The site on this peroxiredoxin mixes two kinds of chemistry. Flexible, positively charged lysine and arginine side chains lie among leucine, isoleucine and tyrosine on a largely helical surface, so a binder has to accommodate the charges while covering the nonpolar patches between them. Nothing here has been measured: all structures and effects on binding are a model's predictions.

Target sequence: MKQTVEHNKGMCFEATTQSGHKIIMDGSPEHGGQNKGVRPMELVLSAIGGCSSFDVILILKKSKQKITSCKVDISATRSDKVPAVFEKIQLDFYISGIDLSRLRVEKAVNLSVKKYCSVIKMLEQTVDIDYSLKIIEET

Starting minibinder, 69 residues: GKVMKIIKVTEEQYDEIMYQALRAAKDNPALDDLSDRVYDALGSDEDEGLITVEVDDEDALEFIEEVLQ

In silico complex, binder last:
Amino acid sequence: MKQTVEHNKGMCFEATTQSGHKIIMDGSPEHGGQNKGVRPMELVLSAIGGCSSFDVILILKKSKQKITSCKVDISATRSDKVPAVFEKIQLDFYISGIDLSRLRVEKAVNLSVKKYCSVIKMLEQTVDIDYSLKIIEET
Amino acid sequence: GKVMKIIKVTEEQYDEIMYQALRAAKDNPALDDLSDRVYDALGSDEDEGLITVEVDDEDALEFIEEVLQ
């Protein structure tokens, strides 16, 4: 897997991914940026949310569950040391659908977060990662 | 479908079957159809800590039995 991150102007950086997409990073105004892109640590949280949710959707499809939405609210705490690494990350899943099996949805989220998600498996060695699940039945 | 075998598994065994079937399909896309049939065998009814697995496919049965060893 390869990608390029290139400095542009000020504190602005552009990542070009192997899949042919671009991500703009910038700093906050307080740290010399212009807030024209995401922060690097925000991308880490986006990666956990995206990776875990992608796995949940695939597992629920195999389980023949009719979902209409999947949302993850992500919160994290950082160390008060330098470097200020993540210490805790919480993934709050909200899954909506029609005639959902509570067991199948619970198993799918648990499997992703605890065993299957590559990003979580990499980070959990140094970060306390937990999740919650809310199932919303639609009529 | 004609049920070949009914197996009662613990929650831990159920989770392991799910994991190994998902992993197998990821490692080898030719196994995606077998993985789907294993998932079809996984029931949703929990009774006293056991979950019913109803297998109607010889290859899926072999896969599940290998996981449960």

The binder meets the site mainly through its first two helices and the loop after helix 2. Each step mutates the parent sequence, meaning the best design so far, and is compared with it. All mutations are in the binder.

## Step 1: L42Q

Computationally, the binder carrying L42Q binds less favorably than the parent sequence. In the loop, L42 makes a backbone hydrogen bond to target R104, whereas glutamine only grazes that residue. Binder M18 also loses its packing against target K107 and L111, suggesting that the leucine helps position more of the interface than it touches.

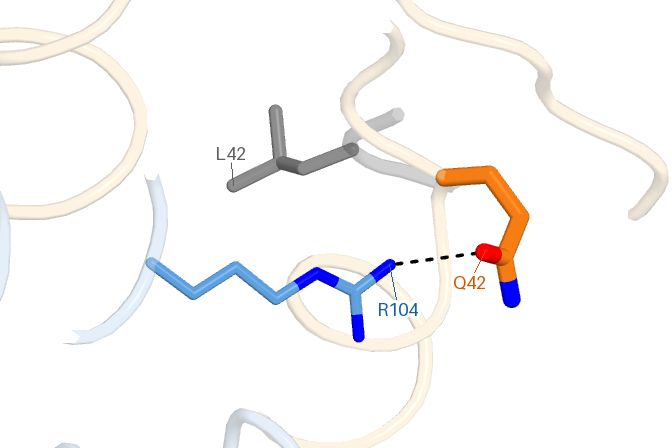
L42Q beside target R104, with the old side chain in gray, the new one in orange and the target in blue. Dashes in these pictures mark polar contacts in a single prediction; the text follows the consensus of the predictions, so the two can differ.

## Step 2: E11Q/D15Y

In the E11Q/D15Y variant, the predicted interaction with the target is weakened. Both original helix 1 residues form salt bridges with target K107, and both replacements are neutral. Lost charge pairing is a plausible cause, but the variant cannot be placed reliably on the target, so its contacts are unknown.

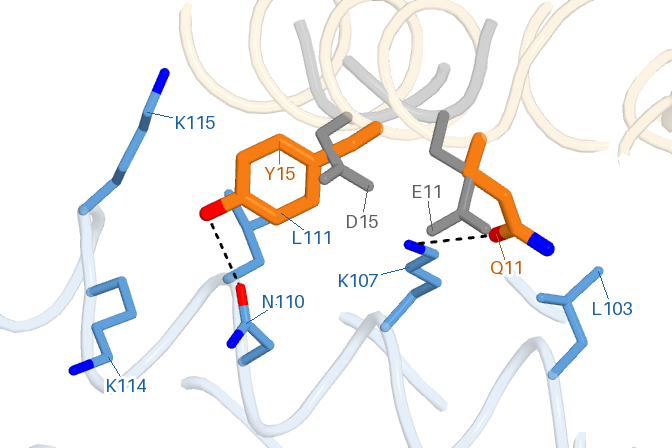
E11Q/D15Y with target residues including K107, N110 and L111.

## Step 3: D15E/S44G

The computed affinity of D15E/S44G appears about the same as that of the parent sequence, which is retained. Glutamate keeps the packing and salt bridge with target K107 and adds a hydrogen bond to target N110. In the loop, glycine replaces a serine that hardly engages the target, and the backbone hydrogen bond to target R104 passes from binder L42 to Y39.

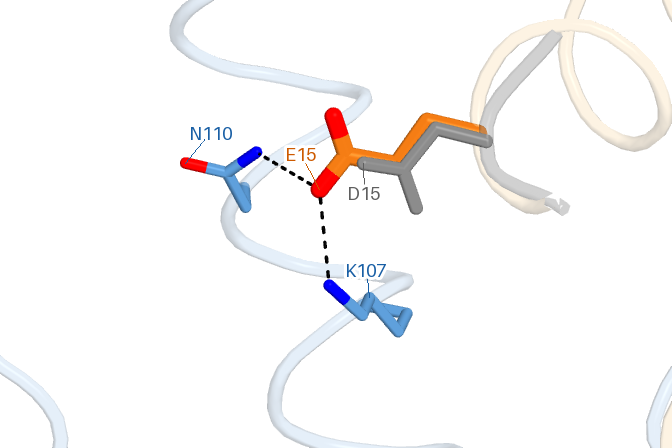
D15E with target K107 and N110.

## Step 4: Y39F/D45E

Y39F/D45E is predicted to be affinity-enhancing and becomes the parent sequence. On helix 2, phenylalanine rests against target K62 as tyrosine did, so that contact needs no hydroxyl. Loop residue 45, previously without a stable contact, now brushes target L103. Binder E11 gains a backbone hydrogen bond to target K107 and binder S44 packs against target R104, while binder Y19 loses its packing with target L111. The benefit may be indirect and cannot be assigned to either mutation.

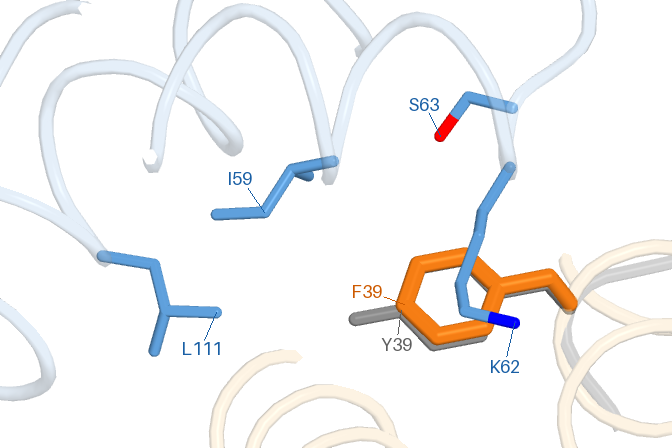
Y39F with target I59, K62, S63 and L111.

## Step 5: S44D/E46Y

Between S44D/E46Y and the parent sequence, the predicted binding advantage goes to the variant, and both mutations are carried forward. Serine only packed against target R104; aspartate adds a salt bridge there, plus packing and a hydrogen bond with target S101. Tyrosine turns a marginal contact with target L103 into packing, joined by binder Y14. The loop now offers an acid to an arginine and a ring to a leucine, and either match could account for the gain.

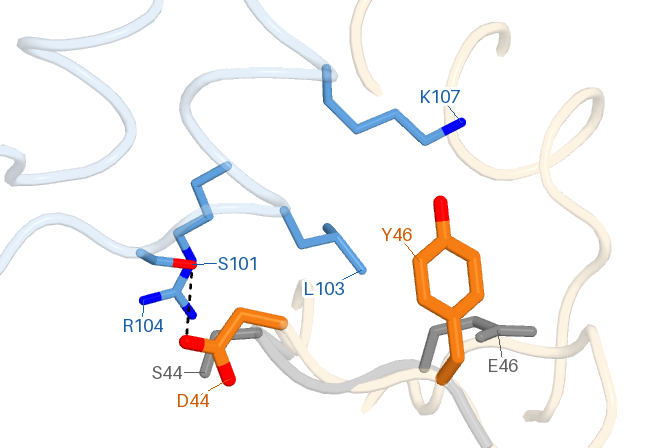
S44D/E46Y with target S101, L103, R104 and K107.

## Step 6: D15Q/D36S

Set against the parent sequence, D15Q/D36S is essentially indistinguishable in modelled binding and is not kept. Residue 15 gives up its salt bridge and packing with target K107 for a hydrogen bond to target N110 and packing against target L111. On helix 2, residue 36 trades its salt bridge with target K62 for a hydrogen bond. Binder S35 loses its hydrogen bond to that lysine, while binder Y46 gains one to target K107. These exchanges may roughly cancel.

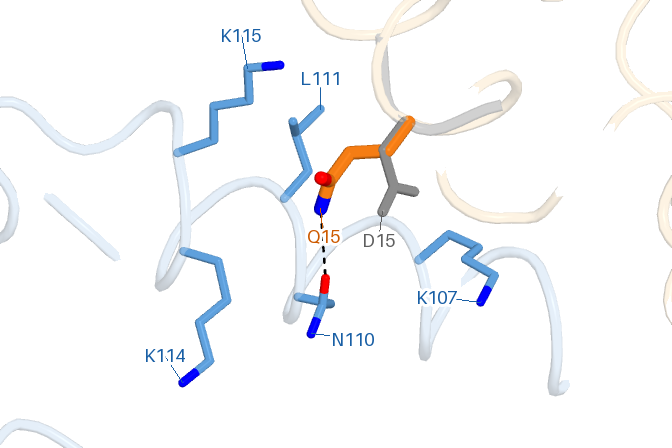
D15Q with target residues including K107, N110 and L111.

## Step 7: E11D/G43W

Computationally, the binder carrying E11D/G43W binds comparably to the parent sequence, which stays in place. The shorter acid preserves the salt bridge with target K107. Despite its bulk, tryptophan at loop position 43 only skims target L103 and R104, as glycine did.

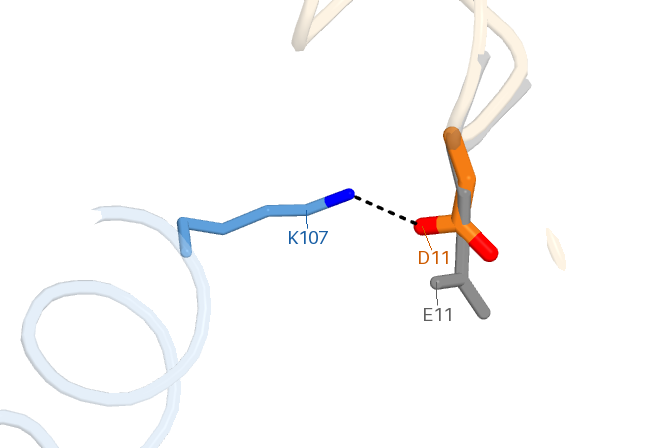
E11D with target K107.

## Step 8: R23Y/D44E

In the R23Y/D44E variant, the modelled interaction is weakened. Residue 23 on helix 1 has little contact with target Y116 before or after. Glutamate at 44 retains its packing and the salt bridge with target R104 but loses the hydrogen bond to target S101, perhaps because it is one methylene too long. Binder F39 gains a backbone hydrogen bond to target R104, apparently without compensating.

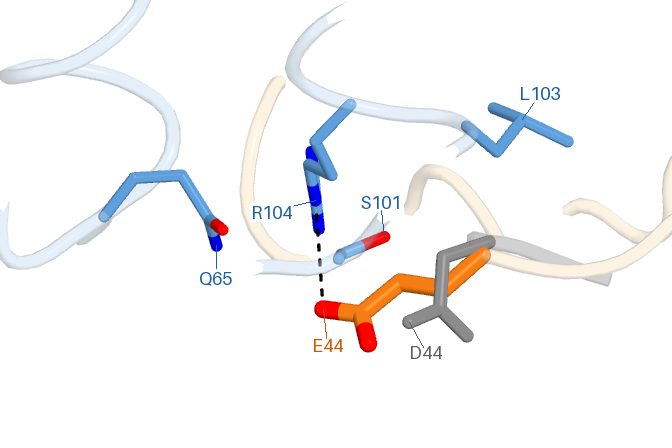
D44E with target Q65, S101, L103 and R104.

## Step 9: D44G/E54D

The predicted affinity of D44G/E54D is lower than that of the parent sequence. Glycine forfeits the aspartate's contacts with target S101 and R104, while residue 54 on strand 2 has no lasting target contact in either form. Binder F39 takes over the backbone hydrogen bond to target R104 from L42, and binder F39 and D40 gain packing with target I59 and K64, respectively. The missing side chain at 44 is the likelier cause, though it is not isolated.

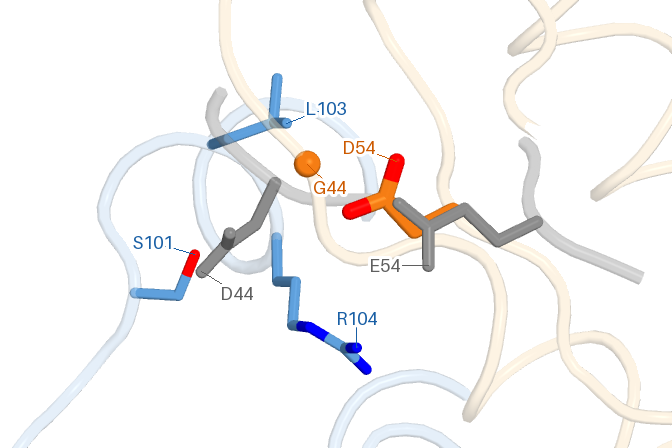
D44G/E54D with target S101, L103 and R104.

## Step 10: E11M/F39W

E11M/F39W is predicted to be strongly affinity-reducing. Methionine cannot form the salt bridge that E11 makes with target K107, and tryptophan may be too large for the place where F39 meets target K62. No dependable bound structure emerges, so both explanations are tentative.

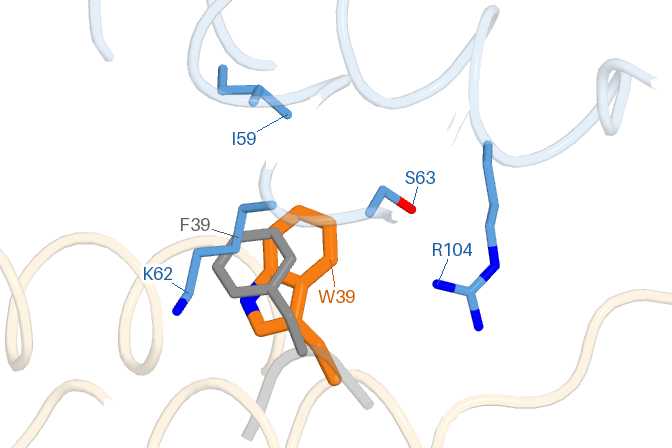
F39W with target I59, K62, S63 and R104.

## Step 11: L22D/F39D

Between L22D/F39D and the parent sequence, computed binding favors the parent by a wide margin. L22 on helix 1 sits against target L58, I59, K62 and Y116, and F39 also covers that lysine. The variant's placement is uncertain, but replacing nonpolar packing with short carboxylates, which are costly to strip of water, probably hurts even at a positively charged site.

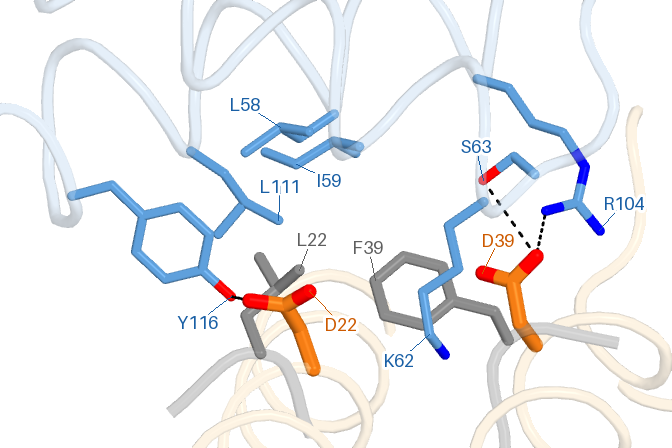
L22D/F39D with target residues including L58, I59, K62 and Y116.

## Step 12: G43D/E45M

Set against the parent sequence, G43D/E45M is far inferior in predicted binding. Both loop positions remain at the fringe of the interface. Binder Y14 loses its packing against target L103, and binder D44 picks up packing there. These modest shifts do not explain so large a loss.

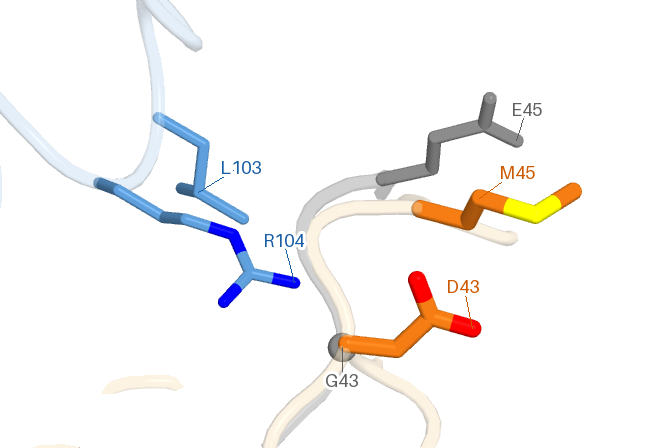
G43D/E45M with target L103 and R104.

## Step 13: L22I/L42I

Computationally, the binder carrying L22I/L42I binds much less favorably than the parent sequence. I22 still meets target I59, K62 and Y116 but no longer L58, and I42 keeps the backbone hydrogen bond to target R104. Binder S35 and D44 lose their hydrogen bonds to target K62 and S101, respectively. New backbone hydrogen bonds from binder Y19 and R23 to target Y116, and a salt bridge from binder K26 to target D55, do not rescue the design. Isoleucine branches closer to the backbone than leucine, which may disturb the fit at either position.

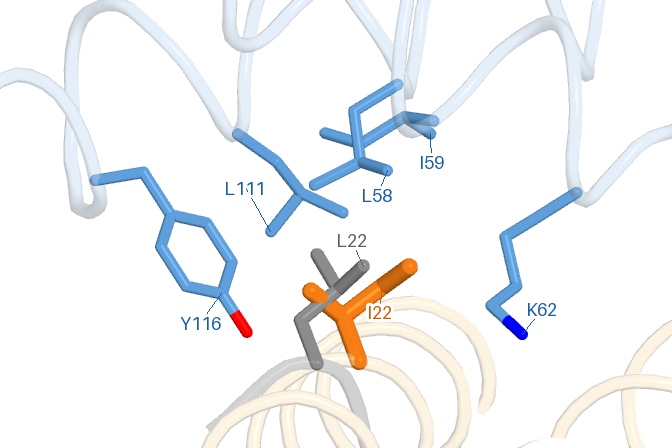
L22I with target L58, I59, K62, L111 and Y116.

## Step 14: E11D

In the E11D variant, the predicted interaction is strengthened, and this becomes the parent sequence. Aspartate keeps the salt bridge with target K107 and makes a backbone hydrogen bond to it that glutamate lacks in this comparison. The shorter acid may let helix 1 settle better against the lysine. Since E11D/G43W was neutral, the tryptophan probably offset this benefit in step 7.

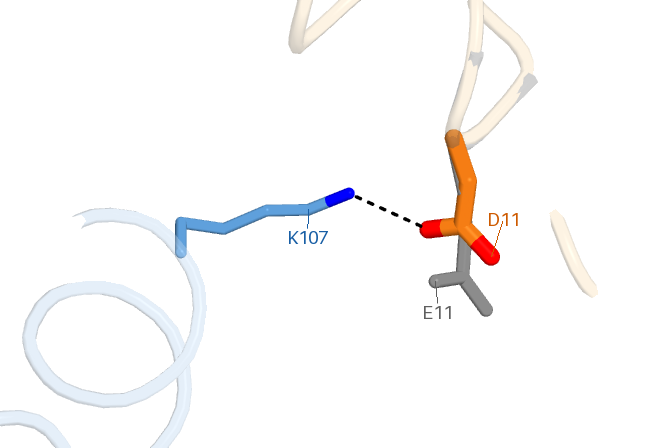
E11D beside target K107.

## Step 15: M18E/D44A

The expected affinity of M18E/D44A is far lower than that of the parent sequence. M18 on helix 1 packs against target K107 and L111, whereas glutamate keeps only the leucine contact and forms no salt bridge with the lysine. Alanine at 44 loses the hydrogen bond to target S101 and the packing with target S101 and R104. Both losses may contribute.

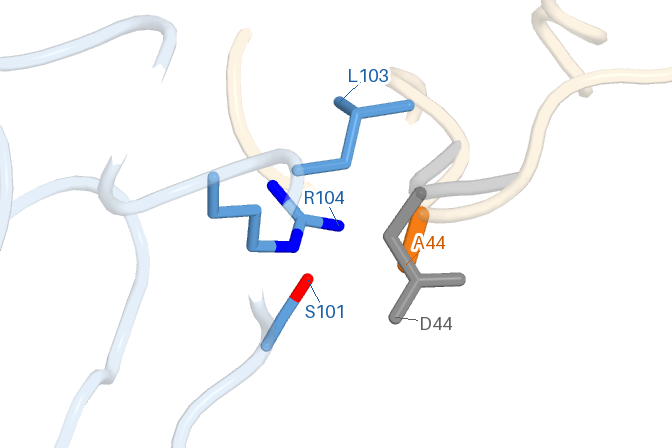
D44A with target S101, L103 and R104.

## Step 16: D15E/L42V

D15E/L42V is predicted to be strongly affinity-reducing. E15 keeps the salt bridge with target K107, adding packing there and a hydrogen bond to target N110, and V42 retains the backbone hydrogen bond to target R104. However, binder M18 loses its packing with target K107 and L111, and binder D44 its hydrogen bond to target S101. Valine is the stronger suspect, because D15E was tolerated in step 3 and L42Q cost M18 the same contacts.

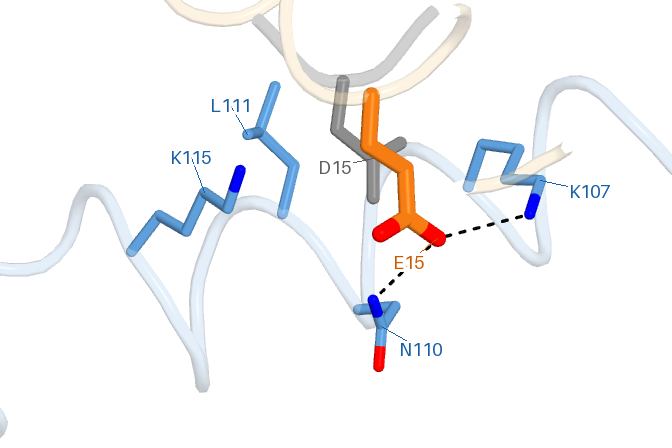
D15E with target K107, N110, L111 and K115.

## Step 17: D44E

Between D44E and the parent sequence, the modelled binding advantage lies with the parent. Glutamate still packs against target S101 and R104 and even forms a salt bridge with the arginine, which aspartate lacks in the current parent. As in step 8, however, the hydrogen bond to target S101 disappears. This single mutation suggests that the placement of the carboxylate matters beyond its charge.

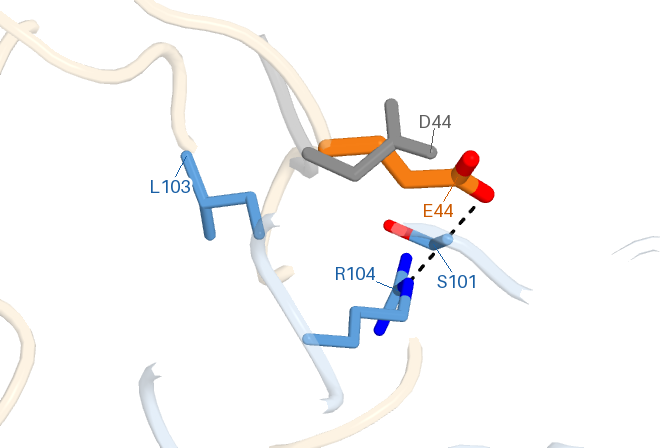
D44E with target S101, L103 and R104.

## Step 18: M18Q

Set against the parent sequence, M18Q is inferior in predicted binding. Like glutamate in step 15, glutamine keeps the packing with target L111 and loses that with target K107. Its length resembles methionine's, so its polar tip is probably a poorer partner for the hydrocarbon stem of the lysine.

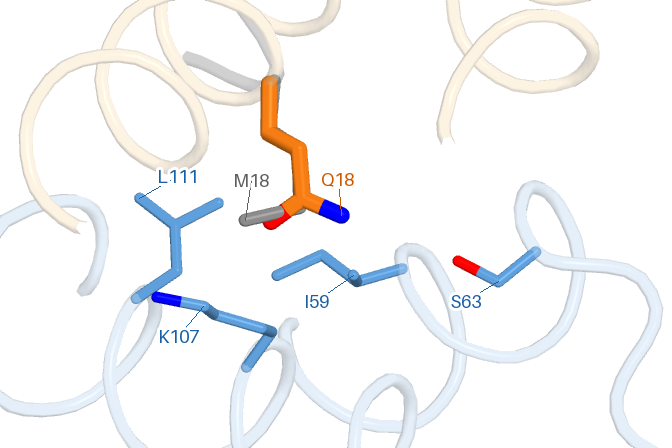
M18Q with target I59, S63, K107 and L111.

## The resulting design and what the site favors

The best design is the one from step 14, carrying E11D/Y39F/S44D/D45E/E46Y. It is predicted to bind far better than the starting design, and its interface is modelled with confidence.

Final sequence: GKVMKIIKVTDEQYDEIMYQALRAAKDNPALDDLSDRVFDALGDEYDEGLITVEVDDEDALEFIEEVLQ

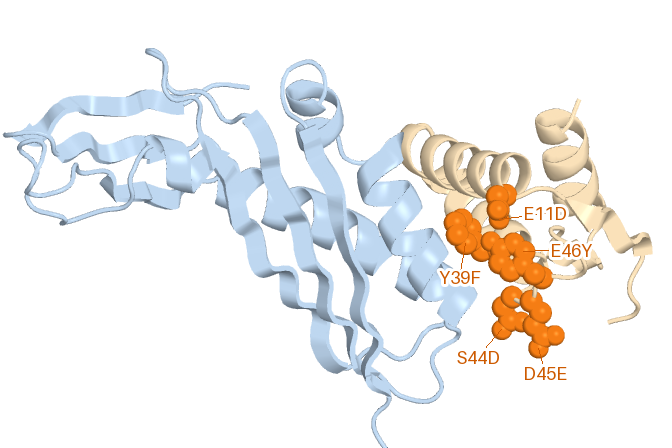
The whole final complex, with the target in pale blue, the binder in pale orange and the side chains that differ from the start as orange spheres.

The predictions favor acids facing the target's lysines: binder D11 and D15 pair with target K107, E16 with target K115, D32 and D36 with target K62, and D40 with target K64. Of these, positions 16, 32 and 40 are untested, while 15 and 36 together tolerate neutral hydrogen-bonding replacements. Single mutations favor aspartate over glutamate at 11 and also at 44, where it hydrogen-bonds to target S101 and lies against target R104.

Between these polar contacts, the predictions favor nonpolar side chains of the right shape: methionine at 18 against target K107 and L111, leucine at 22 against target L58, I59 and Y116, phenylalanine at 39 against target K62, tyrosine at 46 against target L103, and leucine at 42 in the loop. The evidence for 22, 39 and 46 comes only from paired mutations. The predictions disfavor designs that put polar residues at 18, 22 or 42, swap the two leucines for β-branched residues, enlarge or charge residue 39, or give up the aspartate at 44. Negative charge appears useful where it meets a specific partner and leaves the nonpolar packing intact.